A two-helix interface on the regulator CtsR

At the center of this site on CtsR, a bacterial transcriptional regulator, is a phenylalanine ring projecting from a helix. Other nonpolar side chains extend it into a hydrophobic patch, bordered by amides and acidic groups. A binder has to fit the patch and suit its polar rim, and the 85-residue minibinder followed here approaches that task with two helices.

Target sequence: MASLSDIIETFIKQMISDTNGAVEIQRNELANQFNCVPSQINYVISTRFTTDRGYYVESRRGGGGHVRIKRINVSRPGNYLMHIVSSMGNSISQQSAEVFINNFIDYDVISEREGYIMKAASSDRVIGPVPMPDRDMLRATLLKNMIMSLLV

Starting binder sequence: SEKEEKLEEIKRLSKKLKKEAEEKGSISLLSWYVFRTIFFIYMELVGSEELKGVNVSELPPDSEKPEENNKKIKEIIEQILKDLQ

Co-folded model of the target and the binder:
């Protein structure tokens, strides 16, 4: 376990708490502050601030190393969606994913149009170049992140 | 050992903060947030009697008296470094 990673994680969590749920980080600036390489900042963000831990991370292409981290607002319907996300697990087949998405549609969690987009984007037709078992793991990550984006 | 590794990182970061405070007369706002995190972790791991009751959140560098706050910040950092020799 990298002890500097724990310190950086604590720092980011405290900043999120101070800003009422969101922080914008310039990776190079933070790396300089902690006297580490930017890839260590990326590692902390990717491993400690995940959607299954209640965080949503946005990174802009060409954004100069800027990353925005948001805590998911659990005071809205987020508790229900977080429970569903947790129950999905780390891996999901296309068939099971379509069942989950249909349930989201039936319970008005997502629109029918949103559901069709999610089915298409996570289908074997689209992600099929990724071999098993990684394909099913990718599908679970895609669905979790798409669902979590609806909570922000 | 994880405790020892964290304290070694705190020592390294504290030295960096001390250098900034000495060279610039004040630390940046970002440095102050890092200092606050270090102090929090240090007090969880060590619980220094010398620093008991100190509230570093009351010492922002953009106060009306930044030199007074920087002096206090430097004193706290020096105490942490003394404890971690």
């Amino acid at each position: 376990m990298a002890s500097l990673s724990d310190i950086i994680e604590t720092f980011i969590k405290q900043m999120i708490s101070d800003t009422n749920g969101a922080v914008e980080i310039q990776r190079n600036e933070l790396a300089n502050q902690f006297n580490c390489v930017p890839s260590q900042i990326n590692y902390v963000i990717s491993t400690r601030f995940t959607t299954d831990r209640g965080y949503y991370v946005e990174s802009r292409r060409g954004g100069g190393g800027h990353v925005r981290i948001k805590r998911i607002n659990v005071s809205r319907p987020g508790n229900y969606l977080m429970h569903i996300v947790s129950s999905m697990g780390n891996s999901i087949s296309q068939q099971s994913a379509e069942v989950f998405i249909n349930n989201f549609i039936d319970y008005d969690v997502i629109s029918e149009r949103e559901g069709y987009i999610m089915k298409a984007a996570s289908s074997d037709r689209v992600i099929g170049p990724v071999p098993m078992p990684d394909r099913d793991m990718l599908r679970a990550t895609l669905l979790k992140n798409m669902i979590m984006s609806l909570l922000v | 050992s994880e405790k020892e590794e964290k304290l070694e990182e705190i020592k390294r970061l504290s030295k960096k903060l001390k250098k900034e405070a000495e060279e610039k007369g004040s630390i940046s706002l970002l440095s102050w947030y890092v200092f606050r995190t270090i102090f929090f972790i240090y007090m969880e791991l060590v619980g220094s009697e010398e620093l008991k009751g100190v509230n570093v959140s009351e010492l922002p560098p953009d106060s009306e008296k930044p030199e007074e706050n920087n002096k206090k910040i430097k004193e706290i950092i020096e105490q942490i470094l003394k404890d971690l020799q």

All structures here are predicted, and designs are ranked by a computational score, not by experiment.

The central ring is target F11. Y33, V34 and T37 of the binder's second helix gather around it, while the first helix runs from target S3 and D6 toward target F34 and N35. Each trial edits the best design so far and is compared with it. In the close-ups, the old side chain is gray, the new one orange and the target's residues blue.

The first edit, L30F, replaced a second-helix leucine that packed on target E29 and Q33. With phenylalanine there, no confident pose was predicted, and the design ranked far worse. Both side chains are hydrophobic, so the likely difficulty is shape: a broad, rigid ring may not lie against these polar side chains as leucine does.

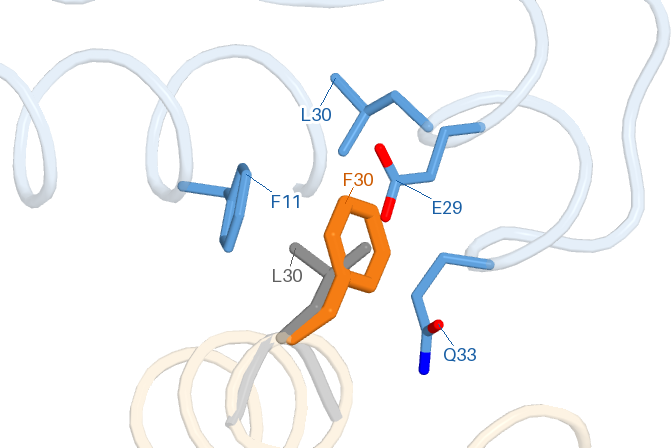
L30F laid onto the earlier pose, with target F11, E29, L30 and Q33. These views use one predicted model apiece and draw its polar contacts as dashes; the description keeps to bonds found in a majority of the models.

Y33I changed the binder tyrosine that rested on target F11 and M15. The variant had no confident pose and ranked far worse. Isoleucine is shorter and branches right beside the backbone, so it may put bulk in an awkward place while failing to reach across the target's ring.

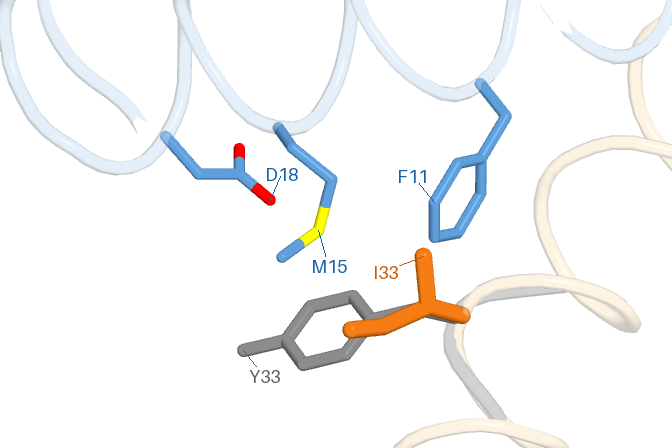
Y33I laid onto the earlier pose, with target F11, M15 and D18.

V34F and T37S were made together in the middle of the second helix. The valine had packed on target F11, Q33 and F34, while the threonine touched target T10 and F11 and hydrogen-bonded to Q14. No reliable contacts could be assigned afterward, and the design ranked far worse. The added ring may crowd the patch, and serine lacks threonine's packing methyl group, but these effects cannot be separated here.

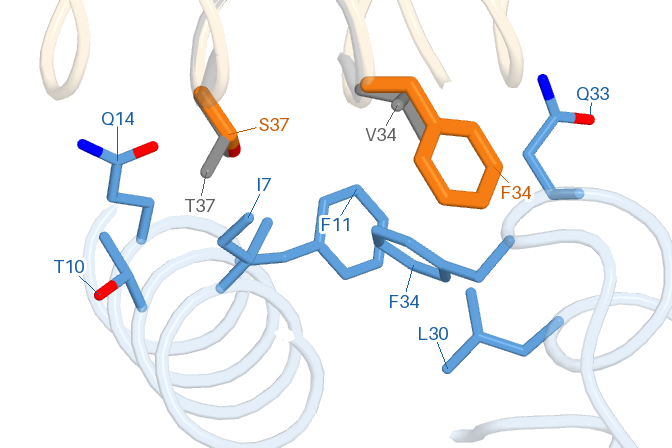
V34F and T37S laid onto the earlier pose, with target I7, T10, F11, Q14, L30, Q33 and F34.

S26K altered a binder loop where serine made no steady contact with the target. Lysine made none either, yet the design ranked better and became the running best. The contacts do not explain the improvement.

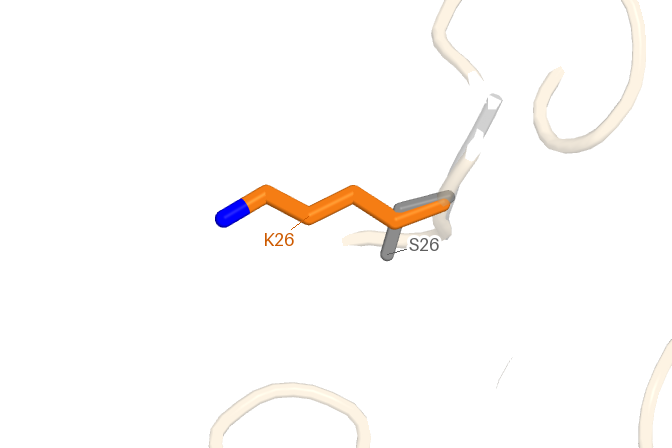
S26K, with no target residue near enough to be drawn.

V34Y was then paired with F40H, changing both the valine against target F11, Q33 and F34 and a second-helix phenylalanine that lay on target T10. The pair gave no confident pose and ranked far worse. Tyrosine may be too large for the valine's place, and histidine offers a more polar packing surface than phenylalanine, though this trial alone cannot say which mattered.

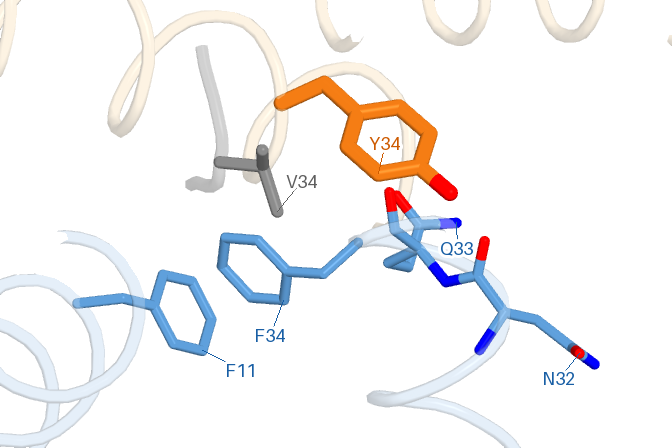
V34Y from the paired edit, laid onto the earlier pose, with target F11, N32, Q33 and F34.

Y33E put an acid in place of the tyrosine on target F11 and M15. Glutamate still packed on F11, but it no longer touched M15, and its charge lay close to target D18. The design ranked worse. Repulsion between the carboxylates is a plausible cause, even though the glutamate's methylene groups can supply some packing.

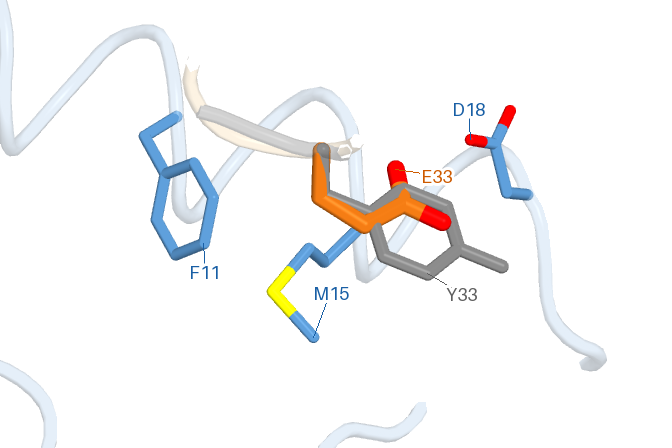
Y33E with target F11, M15 and D18.

In the first helix, E9W replaced a glutamate that by now packed on target L4 and I7. The tryptophan variant could not be placed with confidence and ranked far worse. These neighbors are nonpolar, but the space beside them may be too small for an indole ring.

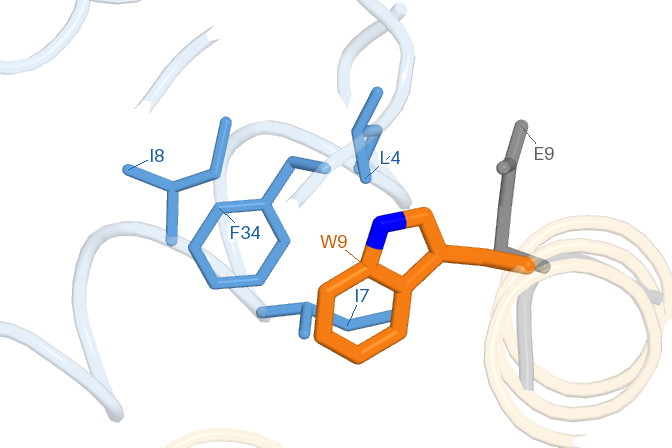
E9W laid onto the earlier pose, with target L4, I7, I8 and F34.

Y33I came up again, now in the binder carrying K26, and removed the same tyrosine from target F11 and M15. Once more there was no confident pose, and the design ranked far worse. The loop change apparently does not offset the suspected mismatch in shape.

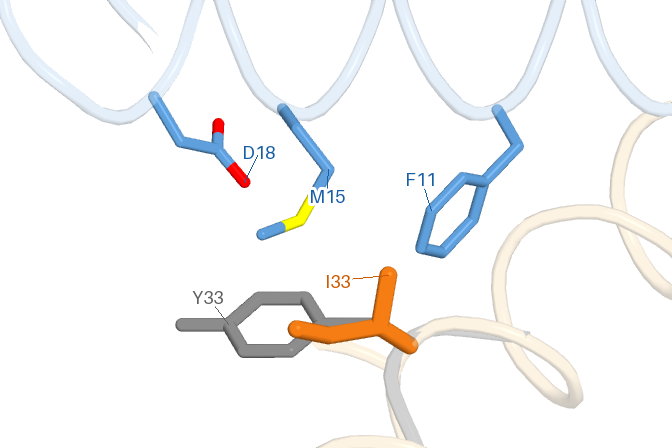
Y33I in the later design, laid onto the earlier pose, with target F11, M15 and D18.

K6N and I41Q edited both helices at once. Binder K6 had packed on target S3 and D6, forming a salt bridge with the latter, and binder I41 had packed on target I7 and T10. The variant lacked a confident pose and ranked far worse. Asparagine cannot supply the charge for the bridge, and glutamine brings an amide to a largely nonpolar contact. Either change, or both, could be responsible.

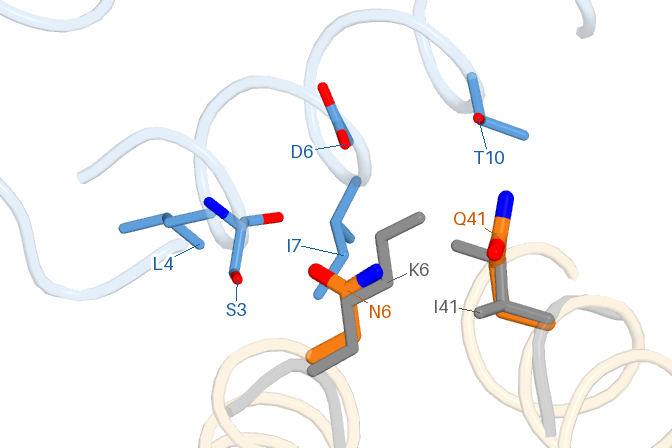
K6N and I41Q laid onto the earlier pose, with target S3, L4, D6, I7 and T10.

V34Y was next made alone, at the valine nestled against target F11, Q33 and F34. No confident pose emerged, and the design ranked far worse. The tyrosine is therefore enough to cause such a fall without F40H. Every variant with an aromatic ring at binder position 34 fared alike, which suggests room for only a compact side chain.

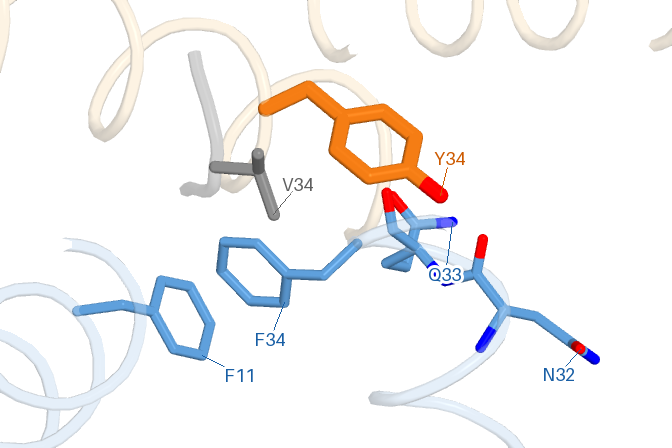
V34Y laid onto the earlier pose, with target F11, N32, Q33 and F34.

R36N exchanged the second-helix arginine that formed a salt bridge with target D18. The prediction gave no dependable pose, and the design ranked far worse. Asparagine is neutral and much shorter, so the result suggests that this charge pair on the rim helps to position the helix.

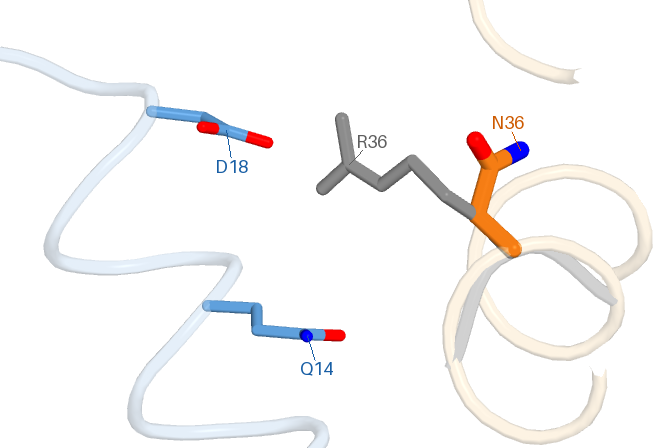
R36N with target Q14 and D18.

E2F changed a glutamate near the start of the first helix, close to the like charge of target D6. The phenylalanine variant had no confident pose and ranked far worse. Removing a repulsion might have been expected to help, and the contacts do not account for the result. One possibility is that an acidic residue here stabilizes the amino end of the binder's own helix.

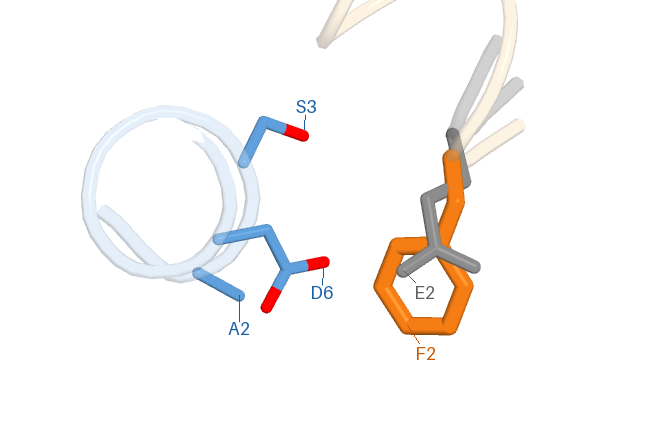
E2F with target A2, S3 and D6.

E9I and K15E came together in the first helix, where E9 packed on target L4 and I7 and K15 had no steady partner. Isoleucine kept that packing and extended it to target M1 and S3, while E15 stayed out of steady contact. Elsewhere, binder K16 gained a hydrogen bond to target N35, and binder R12 lost its bond to the backbone of target F34. The design ranked better and took the lead. A medium-sized aliphatic group probably suits this nonpolar spot better than a carboxylate or a bulky indole, although neither edit was tried alone and the credit cannot be assigned.

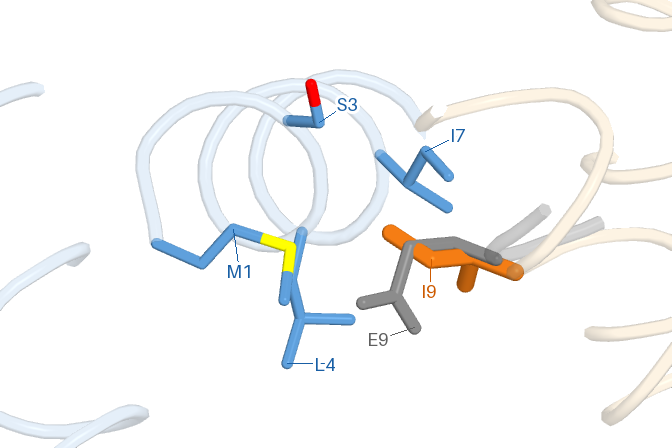
E9I with target M1, S3, L4 and I7.

L30S and I41Y changed opposite ends of the second helix's contact face, where the leucine met target E29 and Q33 and the isoleucine met target I7 and T10. The variant yielded no confident pose and ranked far worse. Serine may leave a gap at one end, and tyrosine may overfill the other, but their shares in the result are unknown.

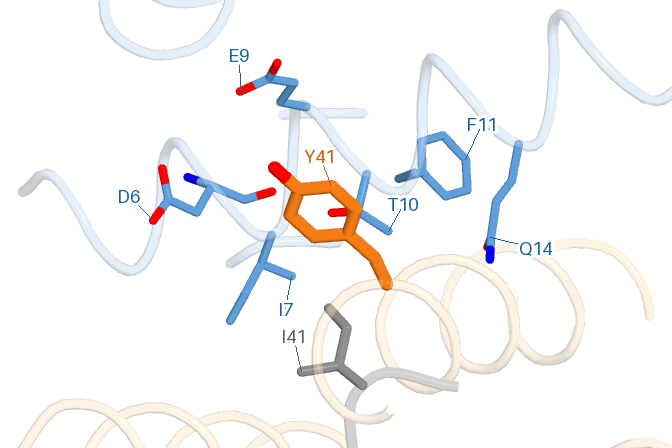
I41Y from the paired edit, laid onto the earlier pose, with target D6, I7, E9, T10, F11 and Q14.

Y33K returned to the tyrosine on target F11 and M15. Lysine packed on F11 and gave up M15. The design ranked better and became the new best, so neither an aromatic ring here nor the M15 contact is required. Lysine and glutamate both have flexible stems that can lie on F11, as branched isoleucine may not. Their opposite outcomes probably reflect the nearby negative charge of target D18, although no salt bridge from K33 was seen.

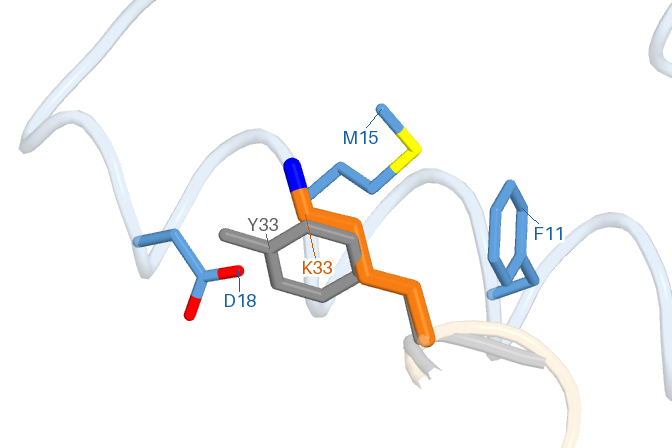
Y33K with target F11, M15 and D18.

F39L and F40E replaced adjacent rings in the second helix. F39 had no steady target contact, and F40 packed on target T10. Leucine likewise found no partner, while glutamate traded the packing for a hydrogen bond to target Q14. The design ranked about the same, leaving the best unchanged. The new polar contact may have made up for the lost packing, though F39L could also have played a part.

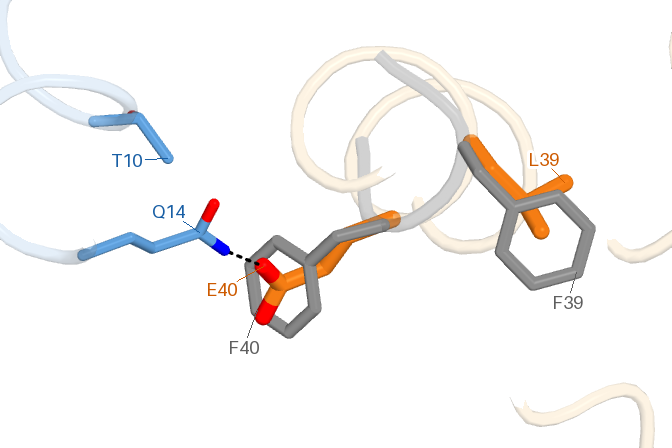
F40E and F39L with target T10 and Q14.

E5Q neutralized a first-helix glutamate that hydrogen-bonded to target S3. Glutamine bonded to the same serine, and the design ranked about the same and did not displace the best. This contact seems to need a hydrogen-bonding group, with charge mattering little.

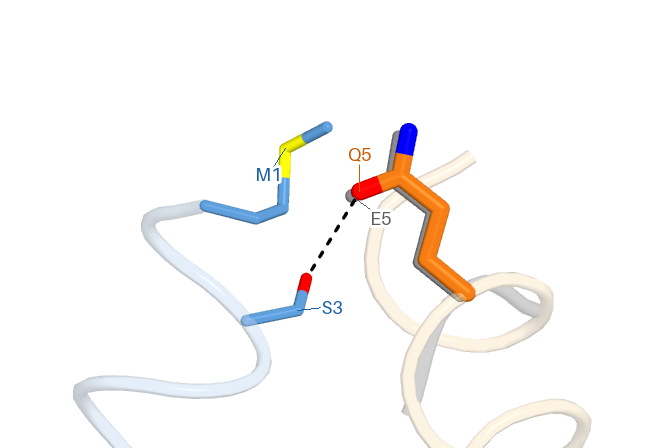
E5Q with target M1 and S3.

The best design overall was the one reached with Y33K, which also carries E9I, K15E and S26K. It ranked far better than the start, and its interface is predicted with confidence.

Final binder sequence: SEKEEKLEIIKRLSEKLKKEAEEKGKISLLSWKVFRTIFFIYMELVGSEELKGVNVSELPPDSEKPEENNKKIKEIIEQILKDLQ

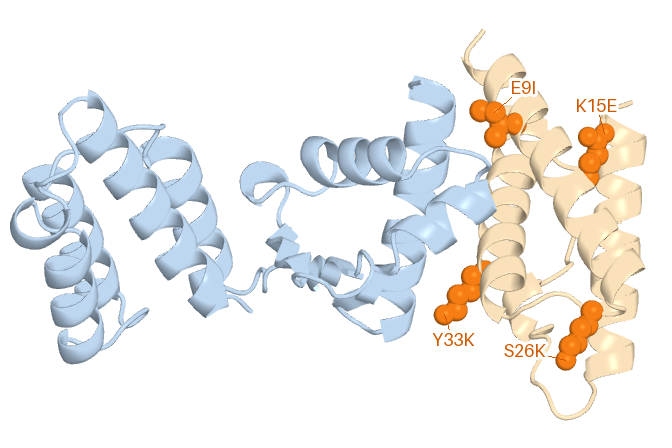
The whole final complex, with the target pale blue, the binder pale orange and the side chains that differ from the start as orange spheres.

The predictions favor a binder that surrounds target F11 with closely fitted side chains: a compact V34, a T37 that both packs and hydrogen-bonds to target Q14, and a long, flexible, positive residue at 33. Aliphatic side chains at binder positions 9, 30 and 41 extend the packing, as does L13 on target F34, though L13 was never varied. On the rim, the favored design sets binder R36 against target D18 and binder K6 against target D6, with the evidence clearer for R36, which was changed alone. Binder positions 5, 16 and 31 supply hydrogen bonds, and there is some latitude at 5, 39 and 40.

The changes to avoid are aromatic rings at binder positions 2, 9, 30 and 34, isoleucine or an acid at 33, and a short neutral residue at 36. Polar or bulky replacements at 41 are also suspect, though they were tried only alongside other edits. Added hydrophobic bulk was repeatedly disfavored on this surface, and the predictions lean toward modest side chains on the patch and positive charges beside the target's aspartates.